# Tracing mutations in a minibinder against a plasmid stabilization protein

The target was a bacterial plasmid stabilization protein.

Target sequence: MSYRIEILRSARKQLEKIQESDRNRIIDSIRSLAEKPRPTGSKKLSGRQAWRIRIGSYRVIYEIQDSELIILVVTVGHRREVYR

Starting binder sequence: DRERMRELHRLLNILVFGEGDPDQEELRAAARRFAELADPRLAPIARRVAEAGDVQSAFLREHERNYDAFEAFMSQ

This is the structural model for those sequences.
């Protein structure tokens, strides 16, 4: 079962500001969610259907829409410098 | 100043990224504290979020809708 990945505007802007090597690692991890939306190490946040994964010092917040097979990437941020 | 901005970044890690696995009351307290420290543009937004039934979902929505304002304020 494969999900479609959509990346929201705020997440795209944050990815553009991240150094290329880190950005590529983060994008690779995001793409892997299409095949495994709840990978080992993922964590459901309290509240709605939001999830977090960590890639090095970065965190990705995403939502899973199981009925539409959509993963919606909401934000990406560095642990220490959210708006670098 | 630096202490204020450090606290604002700490609060964003809680509100946006779920740092420390906060429950709803911790999220509500974080949103109220953010409102106390934020500028006149973001403070009323954070105050409304603090009253939501699902604080984190409300904060994530407002963060997305107002990303440029958050970025401008938090990057100073």
């Amino acid at each position: 079962m494969s999900y479609r990945i959509e990346i929201l505007r705020s997440a795209r802007k944050q990815l553009e500001k991240i150094q290329e090597s880190d950005r590529n690692r983060i994008i690779d991890s995001i793409r892997s969610l299409a095949e495994k939306p709840r990978p080992t190490g993922s964590k459901k946040l309290s509240g709605r259907q939001a999830w977090r994964i960590r890639i090095g010092s970065y965190r990705v917040i995403y939502e899973i829409q199981d009925s539409e097979l959509i993963i919606l990437v909401v934000t990406v941020g560095h642990r220490r410098e959210v708006y670098r | 100043d630096r202490e204020r901005m450090r606290e604002l970044h700490r609060l964003l890690n809680i509100l946006v990224f779920g740092e420390g696995d906060p429950d709803q009351e911790e999220l509500r307290a974080a949103a109220r504290r953010f409102a106390e420290l934020a500028d006149p543009r973001l403070a009323p937004i954070a105050r409304r979020v603090a009253e939501a039934g699902d604080v984190q979902s409300a904060f994530l929505r407002e963060h997305e809708r107002n990303y440029d304002a958050f970025e401008a304020f938090m990057s100073q």

All structures and binding effects described here were computed, and none was measured.

## Candidate 1

The binder mutations were F to E at position 17 and S to W at position 75. In helix 1, F17 had rested against target R59, I61, T75, V76, G77 and V82 and made a backbone hydrogen bond to R52. In helix 4, S75 had grazed target Y83.

The result was a large predicted loss, and the starting sequence remained the working design. No reliable bound arrangement emerged. Putting a charge where a ring had covered a largely nonpolar patch was probably costly, though the tryptophan may have contributed.

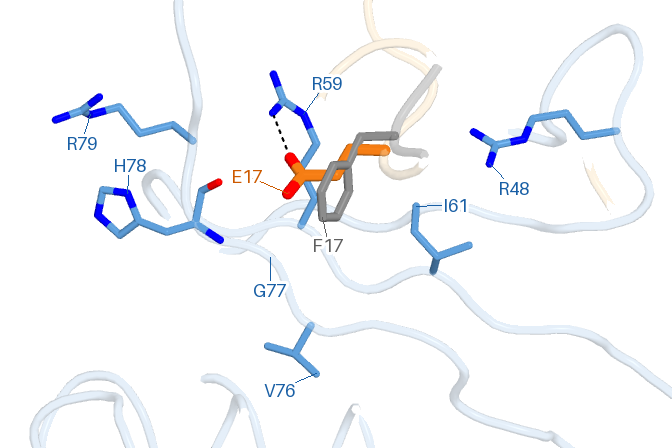
F to E at position 17 near target R59, I61 and V76, with the old side chain gray, the new one orange and target residues blue. These views use one predicted model apiece and draw its polar contacts as dashes; the discussion ignores those that don't recur across predictions.

## Candidate 2

Helix 4 received D to N at position 68 and E to D at position 71. D68 had formed salt bridges with target R9 and K13, while E71 had paired with target K17 and leaned on Y83.

By the model, this candidate was less likely to bind, and it was dropped. D71 kept the K17 bridge, but N68 only brushed R9, and binder E19 lost its bridge to target R54. Removing a negative charge beside basic target residues seemed the likelier cause.

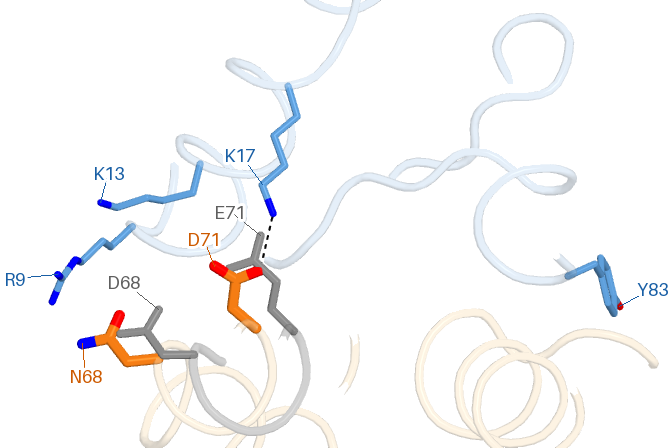
D to N at position 68 and E to D at position 71, with target R9, K13, K17 and Y83.

## Candidate 3

This candidate combined E to Y at position 64 with Y to W at position 67, both in helix 4. E64 had touched target L8 and hydrogen-bonded to S10. Y67 had lain across target S10, K13, Q14 and Y83.

Predicted binding fell sharply, so neither mutation was kept. The binder could not be placed with confidence, perhaps because the larger side chains crowded the target helix.

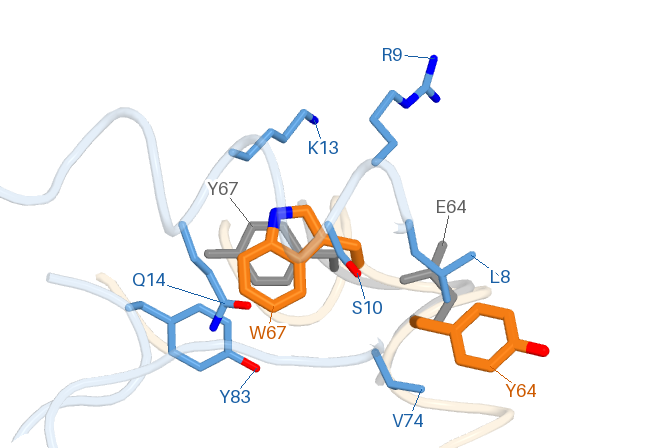
E to Y at position 64 and Y to W at position 67, with target L8, S10, K13 and Q14.

## Candidate 4

E to V at position 64 was paired with E to D at position 71. The first glutamate had contacted target L8 and S10, and the second target K17 and Y83.

The pair gave a predicted gain and entered the working design. V64 lightly touched target L8, S10 and V74, D71 kept both of the glutamate's contacts, and binder H9 gained a hydrogen bond to the backbone of target Y83. A small nonpolar residue may have suited L8 and V74 better than an acid did. Because D71 was tolerated here, suspicion for the loss in candidate 2 fell more firmly on N68.

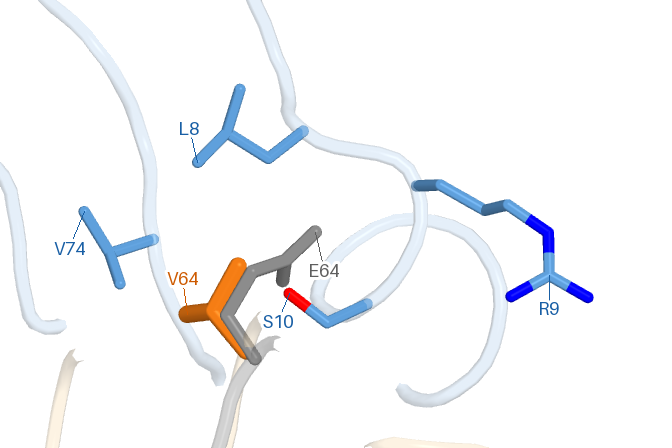
E to V at position 64, with target L8, R9, S10 and V74.

## Candidate 5

Next came Q to T at position 56 and Y to S at position 67, both in helix 4. Q56 had skimmed target L45 and S46, whereas Y67 had covered target S10, K13, Q14 and Y83.

This version was far less likely to bind, by the model, and was discarded. It yielded no dependable complex. Serine was probably too small to replace the ring's packing, although the threonine's effect could not be separated.

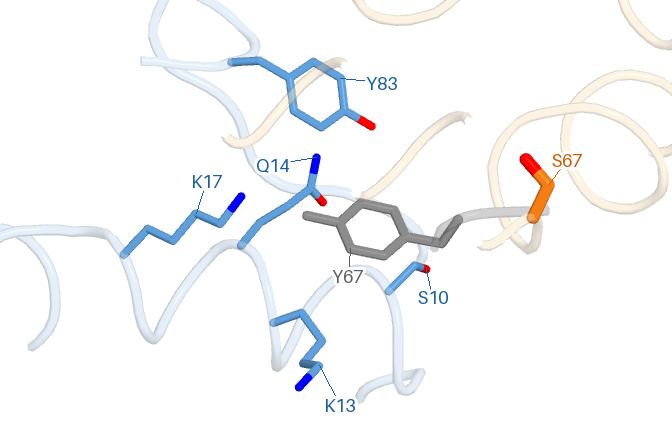
Y to S at position 67, overlaid on the earlier pose, with target S10, K13, Q14 and Y83.

## Candidate 6

The mutations were D to L at position 21 and Q to H at position 56. From the loop after helix 1, D21 had made salt bridges with target K43 and R52. Q56 had made slight contact with target L45 and S46.

A large predicted loss left the working design unchanged. There was no trustworthy structure to inspect, but leucine could not supply the aspartate's polar contacts, and histidine may have fitted poorly against the target loop.

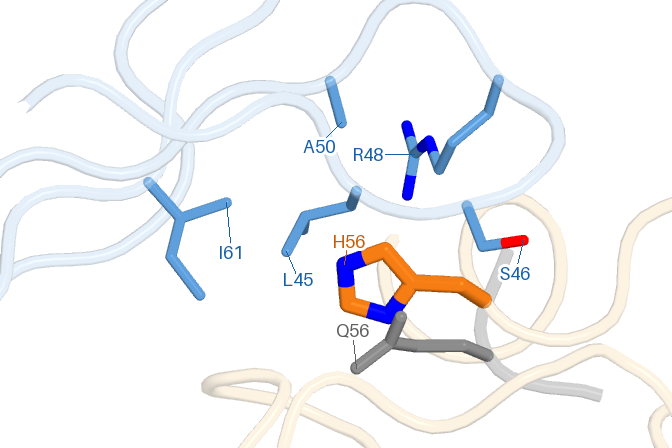
Q to H at position 56, with target L45, S46 and R48.

## Candidate 7

V to A at position 16 accompanied S to T at position 57. V16, in helix 1, had sat against target T75, and S57, in helix 4, against target R48.

Modest as these mutations looked, the predicted loss was large, and both were rejected. The model found no convincing placement. Alanine may have left a gap, or threonine's extra methyl group may have lacked room.

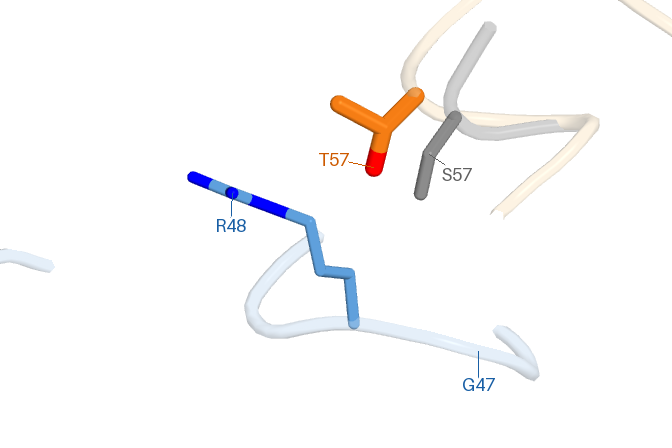
S to T at position 57, with target G47 and R48.

## Candidate 8

This candidate carried D to W at position 21 and F to M at position 70. D21 had paired with target K43 and R52, while F70, in helix 4, had only grazed target Y83.

The model judged binding much less likely, and the working design stood. Although the bound arrangement was uncertain, a second loss involving D21 suggested that this basic patch preferred an acid to a hydrophobic residue. Neither candidate had changed that position alone.

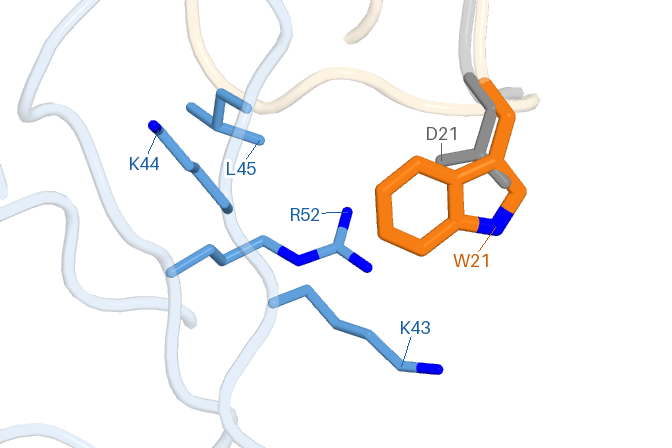
D to W at position 21, with target K43, K44, L45 and R52.

## Candidate 9

F to L at position 17 was combined with D to P at position 71. F17 had covered the target strands around I61 and T75, and D71 had contacted target K17 and Y83.

The pair was set aside after a steep predicted loss, with no credible complex. Leucine may have filled the ring's space poorly. Proline, meanwhile, removed the charge facing K17 and probably disrupted helix 4, so either could have been responsible.

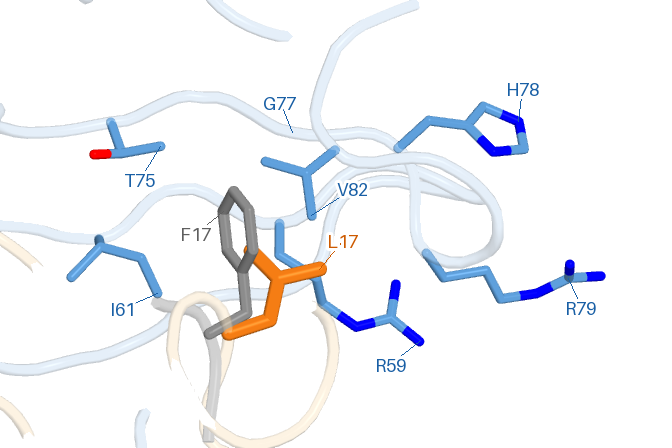
F to L at position 17, with target R59, I61, T75 and G77.

## Candidate 10

The binder received Q to E at position 24 and Q to G at position 56. Q24, in helix 2, had made no lasting target contact, and Q56 had brushed target L45 and S46.

By the model, binding became more likely, and this became the working design. E24 still had no stable partner, G56 lightly touched target R48, and binder L15 gained a backbone hydrogen bond to R48. Removing the side chain may have let the target loop settle closer, consistent with the losses involving threonine and histidine there. The added negative charge could also have helped at a distance.

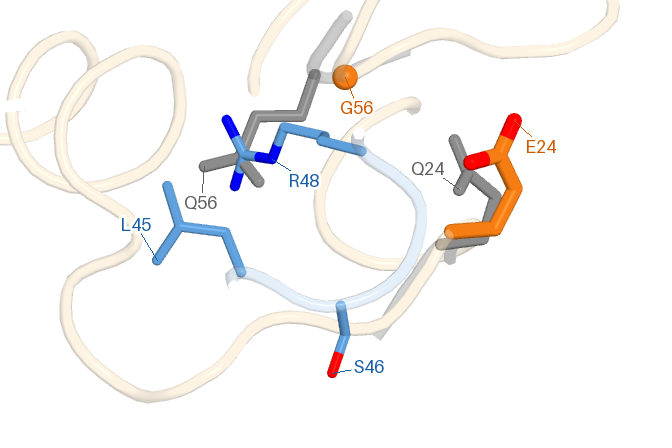
Q to G at position 56 and Q to E at position 24, with target L45, S46 and R48.

## Candidate 11

Helix 1 took H to L at position 9 and N to Q at position 13. H9 had touched target E81 and V82 and hydrogen-bonded to the Y83 backbone. N13 had hydrogen-bonded to target R59 and the R79 backbone.

A large predicted loss followed, and neither was retained. No clear binding geometry remained. Leucine's side chain could not hydrogen-bond, and the longer glutamine may have misplaced its amide beside R59.

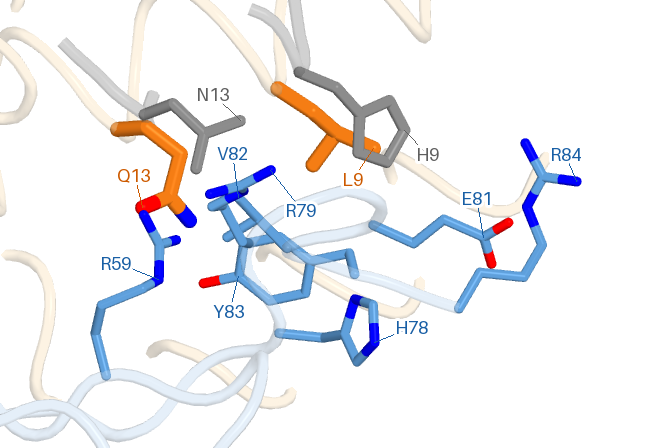
H to L at position 9 and N to Q at position 13, overlaid on the earlier pose, with target R59, R79, E81, V82 and Y83.

## Candidate 12

Here the mutations were E to W at position 19 and F to Y at position 70. The binder's loop residue E19 had formed a salt bridge with target R59, and F70 had skimmed target Y83.

Modelled binding dropped far below that of the working design, which was kept. W19 lay against target R59, R79 and R80, while Y70 found no consistent contact. Binder H9 lost its hydrogen bond to target Y83, and binder L12 lost its packing against V82 and Y83. The new ring contacts apparently did not repay these losses and the missing salt bridge.

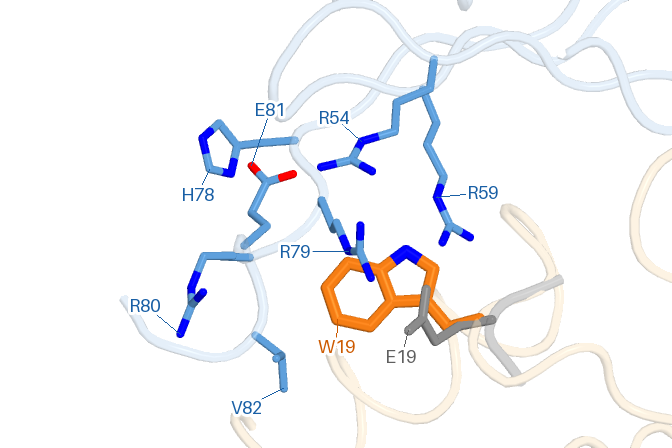
E to W at position 19, with target R54, R59, R79 and R80.

## Candidate 13

V to T at position 16 came with D to Y at position 68. V16 had lightly contacted target L45, R48, I61 and T75, and D68 had bridged to target R9.

The candidate was much less likely to bind, by the model, and was not adopted. T16 grazed target I61 and T75, and Y68 grazed target K13. Contacts appeared elsewhere with target R79 and R80, while others with V82 and Y83 disappeared. Losing the acid at position 68 plausibly hurt, as in candidate 2, though a hydroxyl near I61 may also have been unfavorable.

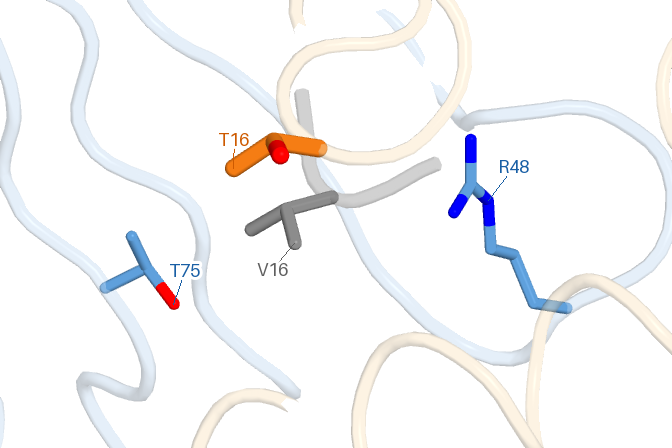
V to T at position 16, with target R48 and T75.

## Candidate 14

Two binder loops were altered, by P to T at position 22 and D to L at position 54. P22 had just reached target S46 and R48, and D54 target G47.

The predicted loss was severe, so the working design stayed. No reliable complex was obtained, and such faint earlier contacts did little to explain why. The original residues may have helped shape their loops.

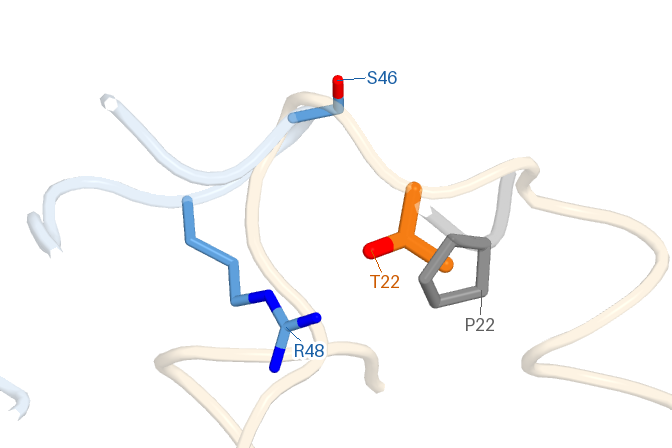
P to T at position 22, overlaid on the earlier pose, with target S46 and R48.

## Candidate 15

This candidate had N to D at position 13 and D to N at position 54. N13 had hydrogen-bonded to target R59 and the R79 backbone, while D54 had grazed target G47.

A predicted gain carried both into the working design. D13 formed a salt bridge with R59, N54 hydrogen-bonded to the G47 backbone, and binder D21 gained a hydrogen bond to target S46. Together these seemed to outweigh the contacts that binder H9 lost with target V82 and Y83, and binder L12 with V82. Neither mutation could be credited alone.

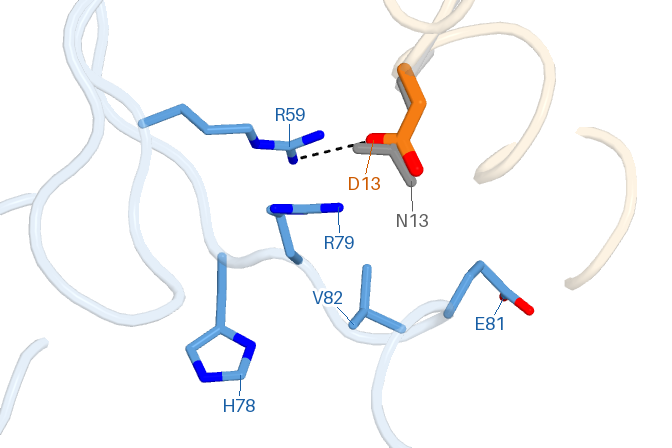
N to D at position 13, with target R59, R79 and V82.

## Candidate 16

Y to K at position 67 was joined by D to Y at position 71. Y67 had rested on target S10, K13 and Q14, hydrogen-bonding to Q14, and D71 had paired with target K17.

Binding became far less likely in the model, and both mutations were rejected. The binder had no well-defined position on the target. Adding a positive charge and removing a negative one near K13 and K17 probably compounded the loss of the ring at position 67.

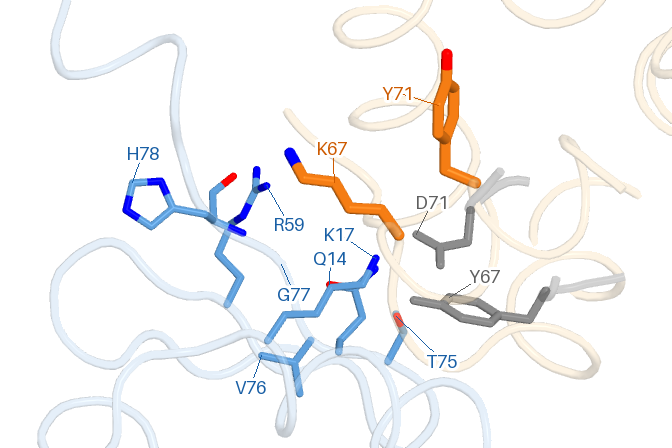
Y to K at position 67 and D to Y at position 71, overlaid on the earlier pose, with target residues including Q14 and K17.

## What the predictions favored

Candidate 15 was the best design overall, with a large predicted gain over the start. It carried the new residues D13, E24, N54, G56, V64 and D71.

Final binder sequence: DRERMRELHRLLDILVFGEGDPDEEELRAAARRFAELADPRLAPIARRVAEAGNVGSAFLREHVRNYDAFDAFMSQ

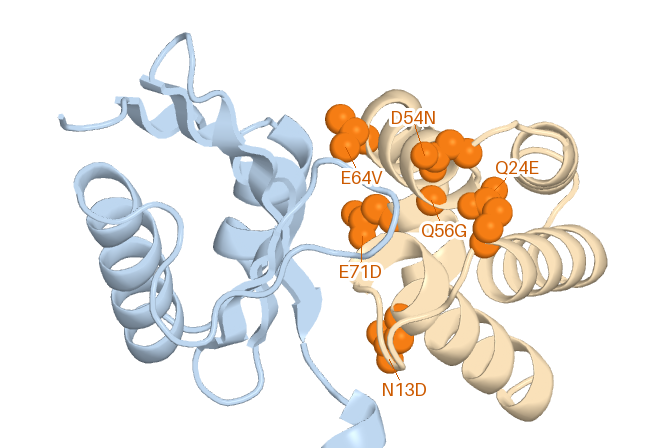
The final complex, with the target pale blue, the binder pale orange and side chains that differ from the start as orange spheres.

The predictions favored a binder with two aromatic anchors: F17 on the target strands around I61 and T75, and Y67 along the target helix at S10, K13 and Q14. Binder L60, which was never mutated, added nonpolar packing against target I61 and V74. Around these, binder acids met the target's basic residues: D13 with R59, E19 with R52, R54 and R59, D68 with R9, and D71 with K17.

Near the target loop from S46 to R48, the model favored hydrogen bonds from binder D21, N54 and the backbone of I14 and L15, along with glycine at position 56. Valine appeared to suit binder positions 16 and 64.

Because mutations always came in pairs, each positional preference remained an inference. Taken together, the predictions argued against replacing either aromatic anchor, removing the acids at binder positions 19, 21, 68 and 71, putting proline within helix 4, or trading polar loop residues for bulky hydrophobic ones.